Case Study: A Three-Helix Minibinder on a Nuclear Transport Factor 2 Family Protein

The target is a nuclear transport factor 2 (NTF2) family protein from Rhodobacterales, and the binder is a 91-residue minibinder built from three helices. Every structure and every binding outcome described here is computed; none is measured.

Target sequence: MLAADILQKFVDEMGEAVMRERFDDYRAGVRLPLDILTSVASLTVSTVEDLRGGFDDFTEMLRNRSVTDMIRVVMDAGFESPDCVVGIYETNLLSGDQHVVPPFYSKMWLCRSGDAWQATKIHNTTQDHRWPMLLSRVNPVQWPPKELIQ

Starting binder sequence: SVEEERERLQKLTAEELIALWSFFSEPILGDLRRVVDRFERLVAETGGNVTPEEIRAFREEFLKVLMAYININEFYFEIIAEQIERERREQ

Folding the sequences together gives this model.
């Protein structure tokens, strides 16, 4: 099975879990701790309670913005190891036929757990350039170290 | 890189930038609220008998999340301010 097919199936299933507000399905796709990053900020979600809190916040944001469709399109993916898929996908959040935010991109790391895959890290960005394979090993967008801020 | 992200964001309107900022920053603010709520529950459950280790763990988690929130806000609002000024000059 190609890495891109694995990632596309994964993000489709997770998107469905979010749109139907099914936390148990969403939870099954996450290996804690989960790291969520942008170019300048990061979070680490370490407990199921915190994961549920973030899930509820996200579904509320989607409702408040009247999002009717969440469409992810995998752009590229590869195996970093036999048990690790890394890839990039585009996210489109639509209210009817209108984007509620500009499309954005996510780099995602999946780790194998038996016959299933679980997300361990997500890096969200507006950079749409991309790719070569080097992107999976060299993150072109990095969270600044805490010491640089203090 | 952060510079590449900035270059892409500079091509967006102020309205689009505010939408992205809101979308990316709200989860961090939500996490900050949950960190505080968790500590308040700990204080209630222990009757105020919080250990030094528990205070240190709260402080570390709180500051980590607060710094993330500060960073994303400073990054986005610098770009938003520049874009608002540009749009005003172009009216």
């Amino acid at each position: 099975m190609l890495a891109a097919d694995i990632l596309q199936k994964f993000v489709d299933e997770m998107g469905e879990a979010v749109m139907r507000e099914r936390f148990d399905d969403y939870r099954a796709g996450v290996r804690l701790p989960l790291d969520i990053l942008t170019s300048v900020a990061s979070l680490t979600v370490s407990t199921v309670e915190d994961l549920r809190g973030g899930f509820d916040d996200f579904t509320e944001m989607l409702r408040n913005r009247s999002v009717t469709d969440m469409i992810r399109v995998v752009m590229d993916a590869g195996f970093e190891s036999p048990d690790c898929v890394v890839g990039i996908y585009e996210t489109n959040l639509l209210s009817g036929d209108q984007h509620v935010v500009p499309p954005f991109y996510s780099k995602m790391w999946l780790c194998r757990s038996g016959d299933a895959w679980q997300a361990t890290k997500i890096h969200n960005t507006t950079q749409d350039h991309r790719w070569p394979m080097l992107l999976s090993r060299v993150n072109p967008v990095q969270w600044p170290p805490k010491e640089l801020i203090q | 890189s952060v510079e590449e992200e900035r270059e892409r964001l500079q091509k967006l309107t102020a309205e689009e930038l505010i939408a992205l900022w809101s979308f990316f920053s709200e989860p961090i603010l939500g996490d900050l609220r949950r960190v505080v709520d968790r500590f308040e529950r700990l204080v209630a459950e222990t009757g105020g008998n919080v250990t030094p280790e528990e205070i240190r763990a709260f402080r570390e988690e709180f500051l980590k999340v607060l710094m993330a929130y500060i960073n994303i806000n400073e990054f986005y609002f610098e770009i938003i301010a520049e874009q608002i000024e540009r749009e005003r000059r172009e009216q």

In the starting model, helix 2 runs through the middle of the interface. Its Phe23 packs among target residues Phe58, Met61, Leu93, Val101 and Phe104, while its Arg34, Arg38 and Arg41 pair with target acids Asp57, Asp50 and Glu49. Helix 1 lies along the target's Thr125 to Asp128 stretch, where binder Glu5 hydrogen-bonds to Thr125 and Thr126. Helix 3 adds Ile72 and Phe75 against target Val40. Each variant below is compared with the reference, the best design so far; a variant replaces it only when predicted to bind better.

1. The first variant combines p.Val2Ile, p.Phe24Leu and p.Gly30Asn. In the reference, Val2 packs on target Val40, Phe24 packs on Phe104 and Asn124, and Gly30 only grazes Asp57. Against the target, the triple-substituted form is predicted to perform worse than the reference, which stays. Asn30 now packs on Asp57, but Ile2 and Leu24 hold no steady contact. The pose shifts, and Glu5 loses several contacts. Leucine lacks phenylalanine's aromatic ring, which may weaken the helix 2 contact, though the three effects cannot be separated.

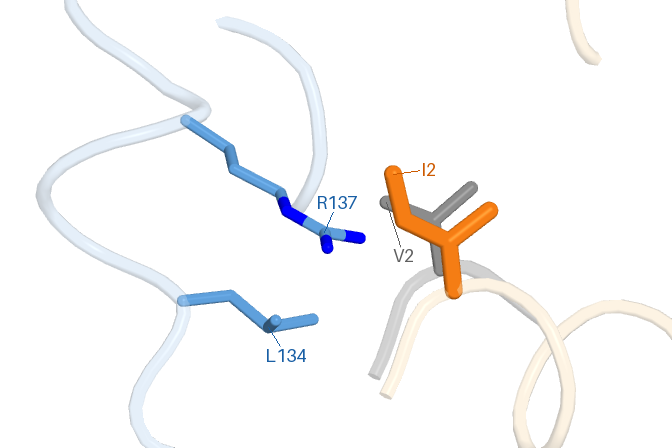
Close-up of p.Val2Ile, with the old side chain gray, the new one orange, and target residues Leu134 and Arg137 blue. Dashes in these pictures mark polar contacts in a single prediction; only those that persist from model to model count as bonds in the text.

2. The next variant carries p.Arg34Lys and p.Ala68Ser. Arg34 forms a salt bridge with target Asp57, and packs on Gly53 and hydrogen-bonds to its backbone; Ala68 packs on Ala41. Checked in silico, the pair looks like a binder downgrade. Lys34 keeps the salt bridge but loses both contacts with Gly53, and Ser68 makes only slight contact with Ala41. Lysine has fewer hydrogen-bonding groups than arginine, which may explain part of the loss.

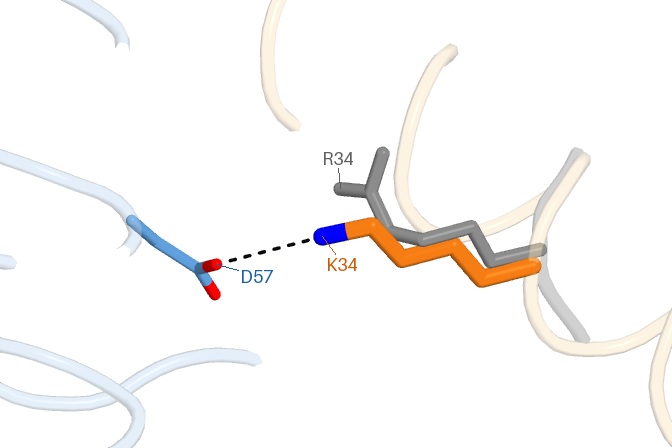
Close-up of p.Arg34Lys, with target residue Asp57.

3. This variant brings together p.Glu4Asn, p.Leu9Asn and p.Ile72Thr. Glu4 lies at the edge of Gln127, Leu9 packs on Thr126, and Ile72 packs on Val40. Given these substitutions, the variant is expected to fall far short of the reference in binding the target. The model is too uncertain for its new contacts to be read. Two greasy side chains become polar ones, a plausible cost where they had packed.

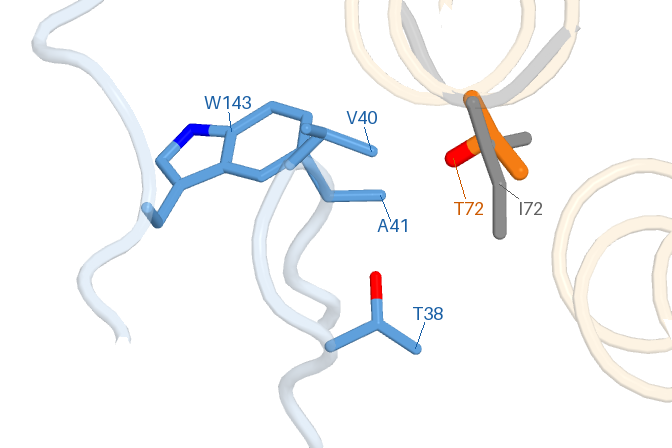
Close-up of p.Ile72Thr, with target residues Thr38, Val40, Ala41 and Trp143.

4. Here the substitutions are p.Glu5Ala, p.Leu12Met and p.Arg38His. Glu5 hydrogen-bonds to Thr125, Thr126 and the Thr126 backbone, and also packs on Ser39. Leu12 lightly touches Pro102, and Arg38 forms a salt bridge with Asp50. Due to the three changes, the interaction is predicted to be severely undermined. No reliable pose shows what replaces the old contacts, but alanine cannot make glutamate's side-chain hydrogen bonds, and histidine is a weaker positive partner than arginine.

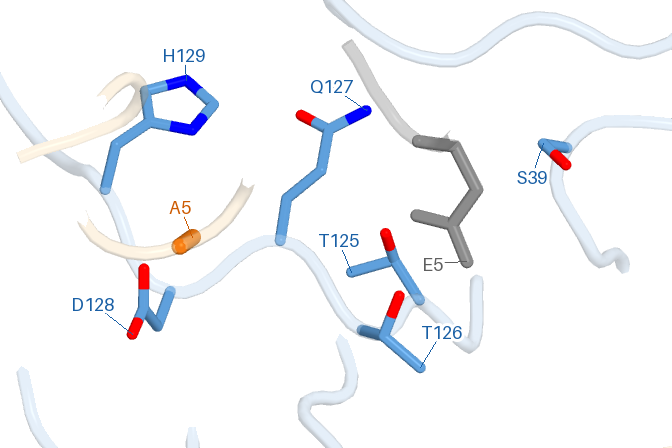
Close-up of p.Glu5Ala, with target residues Ser39, Thr125, Thr126, Gln127, Asp128 and His129.

5. The variant combines p.Val2Glu, p.Leu12Tyr and p.Asp31Arg. Val2 packs on Val40, Leu12 has only light contact with Pro102, and Asp31 packs on Leu43 while sitting near Asp50, an acid like itself. Under these substitutions, binding to the target is predicted to be better, and all three are carried into the new reference. Arg31 forms a salt bridge with Asp50 and hydrogen-bonds to the Thr44 backbone. Tyr12 packs on Pro102 and Thr126, and Glu2 still packs on Val40, although Glu5 loses some packing. Replacing a repulsive charge pair with an attractive one is a likely contributor, but the gain belongs to the set.

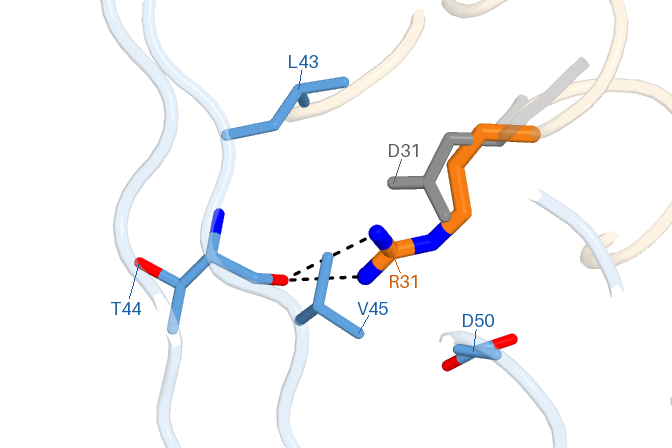
Close-up of p.Asp31Arg, with target residues Leu43, Thr44, Val45 and Asp50.

6. On this reference, p.Arg8Tyr is joined by p.Glu15Ala. Arg8 now packs only on Gln127, and Glu15 has no steady target contact. Against the target, the double-substituted form is predicted to perform better than the reference, so both substitutions are kept. Tyr8 packs on Thr126, Gln127 and Asp128, and hydrogen-bonds to both the side chain and backbone of Asp128. Glu5 also gains contacts, including a hydrogen bond to Ser39. Ala15 still touches nothing, so tyrosine's pairing of an aromatic ring with a hydroxyl is the likelier source of the gain.

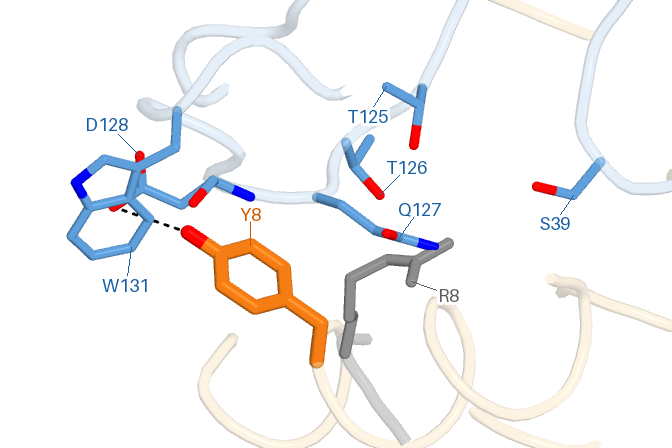
Close-up of p.Arg8Tyr, with target residues Ser39, Thr125, Thr126, Gln127, Asp128 and Trp131.

7. Now p.Ser1Asp, p.Glu3Asp and p.Phe77Leu are introduced. The backbone of Ser1 hydrogen-bonds to Gln127, while Glu3 and Phe77 make no steady target contact. Checked in silico, the set looks like a wash, and the reference stands. Asp1 merely skims Ser39 and Gln127, and Glu5 loses its packing on Thr125, but Arg38 gains a salt bridge with Glu49. These small losses and gains may offset one another.

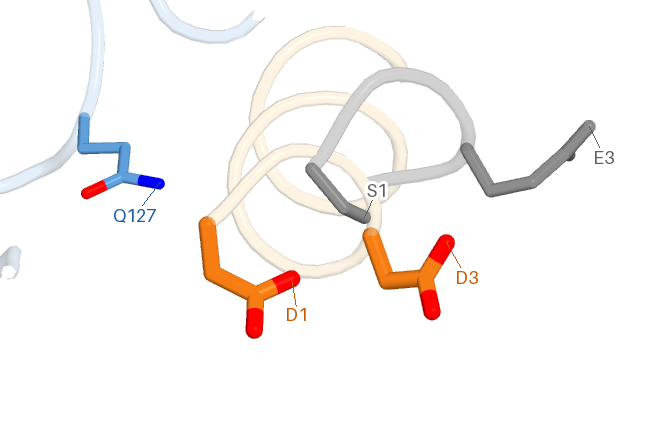
Close-up of p.Ser1Asp and p.Glu3Asp, with target residue Gln127.

8. Again p.Ser1Asp appears, this time with p.Asp37Lys and p.Val50Pro. Ser1 offers its backbone hydrogen bond to Gln127; Asp37 and Val50 have no steady contact with the target. Given these substitutions, the variant is expected to equal the reference in binding the target, and nothing is carried forward. Asp1 again only skims Ser39 and Gln127, and Lys37 and Pro50 remain without contacts, which fits a small effect.

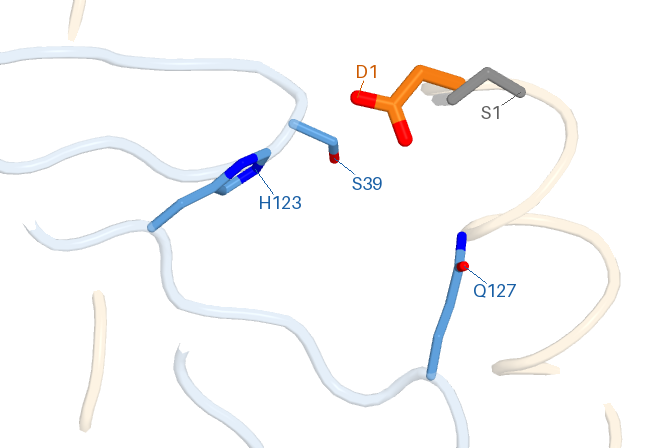
Close-up of p.Ser1Asp, with target residues Ser39, His123 and Gln127.

9. The substitutions are p.Arg31Met, p.Arg38Leu and p.Phe75Glu. Arg31 and Arg38 both form salt bridges with Asp50, and Phe75 packs on Val40. Due to this set, the interaction is predicted to be badly undermined. The new pose is too uncertain to interpret. Still, two positive charges facing an acid are gone, and a charged side chain replaces an aromatic one beside a valine.

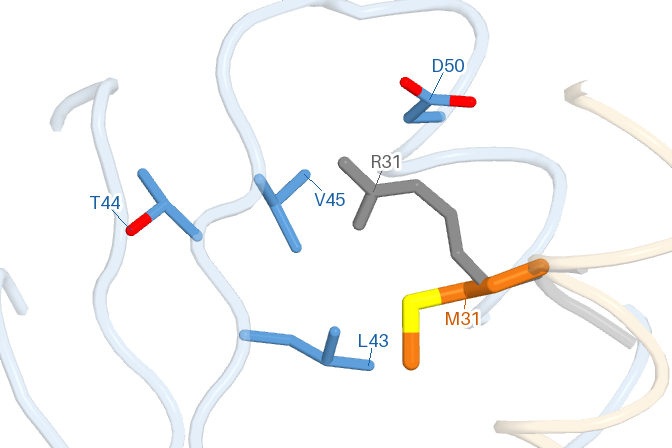
Close-up of p.Arg31Met, with target residues Leu43, Thr44, Val45 and Asp50.

10. This variant joins p.Glu16Asp, p.Arg34Lys and p.Ile72Val. Glu16 packs on Pro102, Arg34 engages Gly53 and Asp57, and Ile72 packs on Val40. Under these substitutions, binding to the target is predicted to be worse. Asp16 keeps its packing, and Lys34 keeps its salt bridge and its packing on Gly53 but not the backbone hydrogen bond. Val72, smaller than isoleucine, has only faint contact with Val40 and Ala41. Either of the last two changes may contribute.

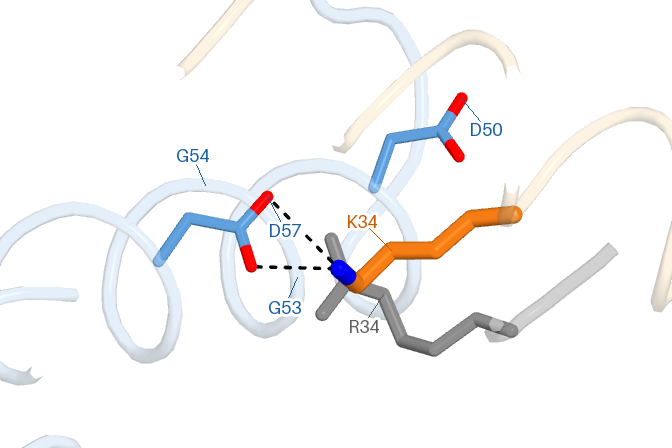
Close-up of p.Arg34Lys, with target residues Asp50, Gly53, Gly54 and Asp57.

11. Next come p.Leu20Trp, p.Glu26Asn and p.Lys64Leu. Leu20 packs on Pro102 and Thr126; Glu26 packs on Met61 and forms a salt bridge with Arg65; Lys64 slightly touches Thr44. Against the target, this form is predicted to perform worse than the reference. Trp20 actually gains contacts, packing on Val101 as well and hydrogen-bonding to the Pro102 backbone. Asn26, however, has no charge to pair with Arg65, a loss that may outweigh the gain.

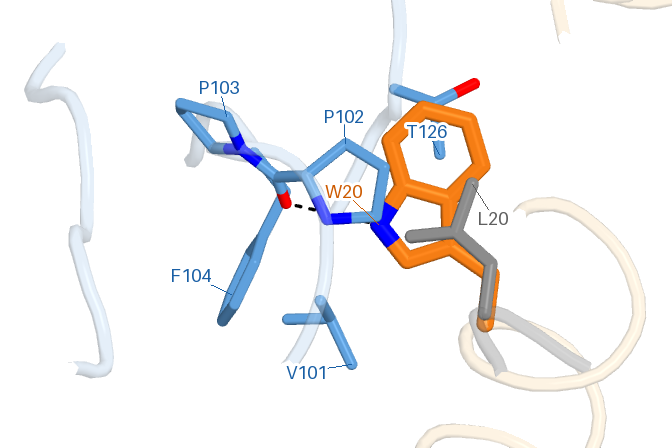
Close-up of p.Leu20Trp, with target residues Val101, Pro102, Pro103, Phe104 and Thr126.

12. Two substitutions are made, p.Ser1Asp and p.Ile72Leu. Ser1 makes its backbone hydrogen bond to Gln127, and Ile72 packs on Val40. Checked in silico, the pair looks like a wash, leaving the reference in place. Asp1 retains the backbone hydrogen bond, while Leu72 lies only lightly against Thr38 and Val40. Leucine matches isoleucine in size and greasiness, which may be why little changes.

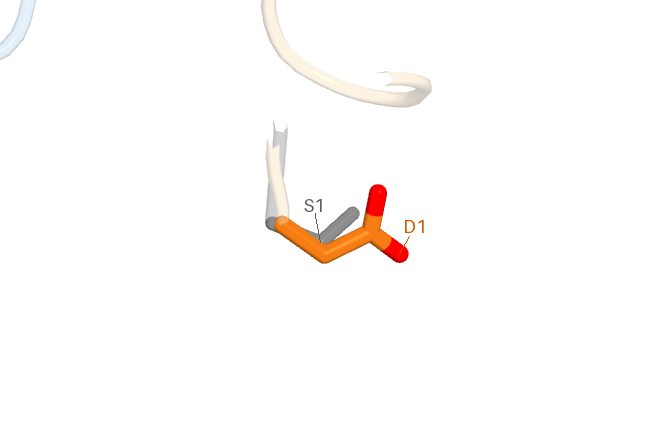
Close-up of p.Ser1Asp, with no target residue close enough to be drawn.

13. The variant carries p.Tyr12Leu, p.Arg31Leu and p.Arg56Glu. Tyr12 packs on Pro102, Arg31 binds Asp50 and the Thr44 backbone, and Arg56 has no steady target contact. Given these substitutions, the variant is expected to fall short of the reference in binding the target. Leu31 still packs on Leu43 and Asp50 but, being uncharged and nonpolar, loses the salt bridge and hydrogen bond. Leu12 retains only a trace of contact with Pro102, so both positions may matter.

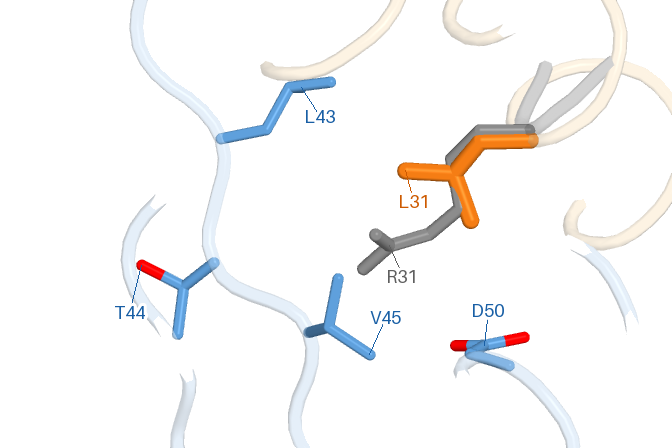
Close-up of p.Arg31Leu, with target residues Leu43, Thr44, Val45 and Asp50.

14. Here p.Glu26Arg, p.Gly30Leu and p.Arg31Glu are combined. Glu26 pairs with Arg65, Gly30 lies at the edge of Asp57, and Arg31 pairs with Asp50. Due to these changes, the interaction is predicted to be strongly undermined. Arg26 and Leu30 pack on Met61 and Asp57 respectively, but the Arg65 salt bridge is gone and Glu31 now sits near Asp50. Reversing both charges plausibly turns attraction into repulsion.

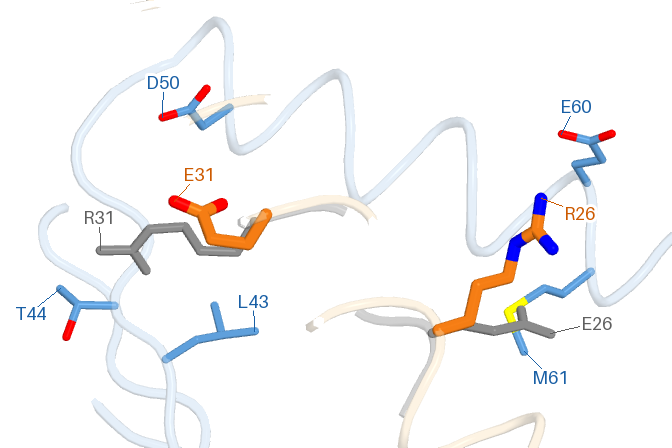
Close-up of p.Arg31Glu and p.Glu26Arg, with target residues Leu43, Thr44, Asp50, Glu60 and Met61.

15. The pair is p.Glu16Trp and p.Arg38Phe. Glu16 packs on Pro102, and Arg38 forms a salt bridge with Asp50. Under these substitutions, binding to the target is predicted to be far worse. The new contacts cannot be read with confidence, though phenylalanine has no charge with which to answer Asp50.

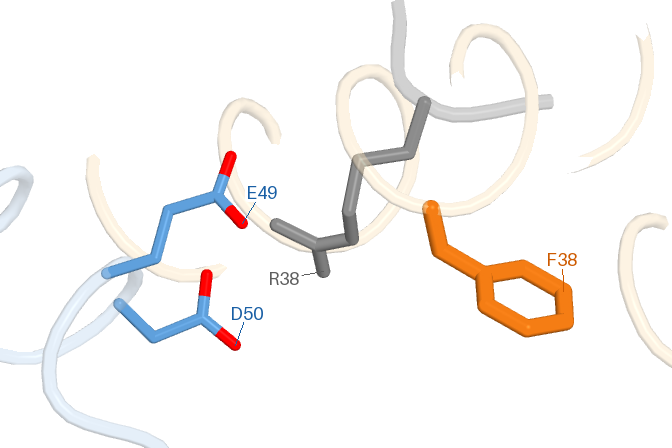
Close-up of p.Arg38Phe, with target residues Glu49 and Asp50.

16. Now p.Tyr8Phe accompanies p.Arg34Gln. Tyr8 packs on Thr126, Gln127 and Asp128 and hydrogen-bonds to Asp128; Arg34 engages Gly53 and Asp57. Against the target, the double-substituted form is predicted to perform far worse than the reference. Phe8 packs only on Gln127, and Gln34 only on Gly53. The first substitution removes a hydroxyl and the second a positive charge, and either loss could matter.

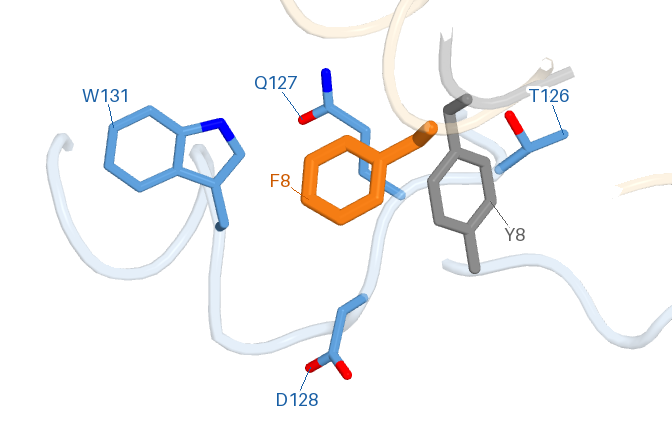
Close-up of p.Tyr8Phe, with target residues Thr126, Gln127, Asp128 and Trp131.

17. Finally, p.Tyr8Arg is paired with p.Lys64Met. Tyr8 makes its contacts with Thr126, Gln127 and Asp128, and Lys64 brushes Thr44. Checked in silico, the pair looks like a binder downgrade, so the reference is unchanged. Arg8 packs on Gln127 alone, Met64 has no steady contact, and Glu5 loses contacts with Ser39, Thr125 and Gln127. Arginine's charge does not yield a salt bridge with Asp128 here, which may leave it a poorer fit than tyrosine.

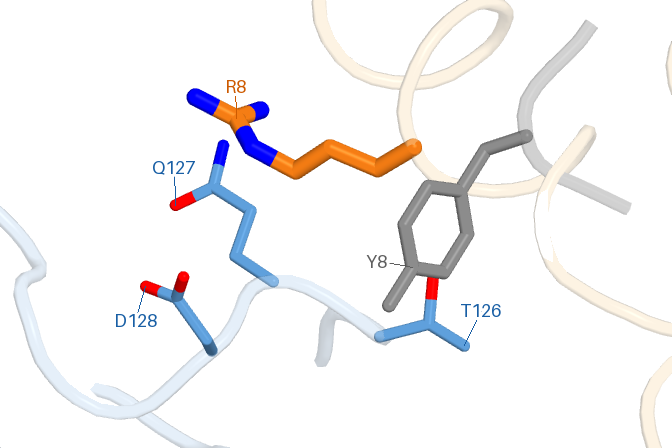
Close-up of p.Tyr8Arg, with target residues Thr126, Gln127 and Asp128.

The best design is therefore the reference set by the sixth variant. It carries p.Val2Glu, p.Arg8Tyr, p.Leu12Tyr, p.Glu15Ala and p.Asp31Arg, and is predicted to bind far better than the starting design.

Final binder sequence: SEEEEREYLQKYTAAELIALWSFFSEPILGRLRRVVDRFERLVAETGGNVTPEEIRAFREEFLKVLMAYININEFYFEIIAEQIERERREQ

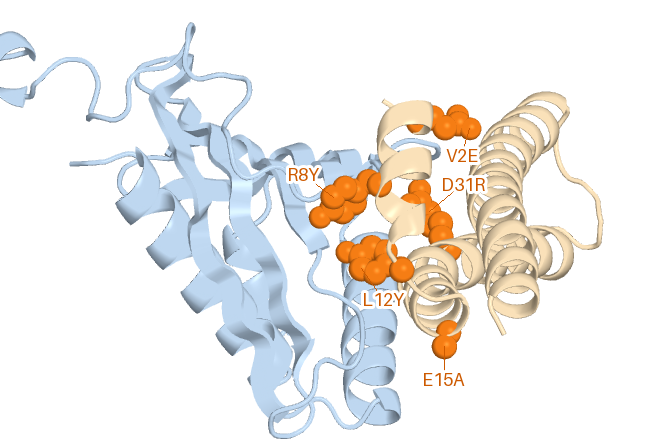
The whole final complex, with the target pale blue, the binder pale orange, and side chains that differ from the start shown as orange spheres.

What does this target want from a binder? The predictions favor matching its charges first. Its acidic patch of Glu49, Asp50 and Asp57 calls for arginine at binder positions 31, 34 and 38. Every replacement tried there from the final reference falls in a weaker variant, and an acid at position 31 sits near Asp50. Even lysine at position 34 appears only in weaker variants. At position 26, glutamate suits target Arg65, and neither asparagine nor arginine keeps that salt bridge.

Along Thr125 to Asp128, the predictions favor glutamate at position 5 and tyrosine at position 8, where both phenylalanine and arginine make fewer contacts. Tyrosine at position 12 suits Pro102. Near Val40, greasy side chains fit at positions 72 and 75; leucine is tolerated at 72, while threonine and glutamate, at 72 and 75 respectively, appear only in much weaker variants. Position 1 tolerates aspartate. Because substitutions were always combined, these preferences remain inferences, not isolated effects.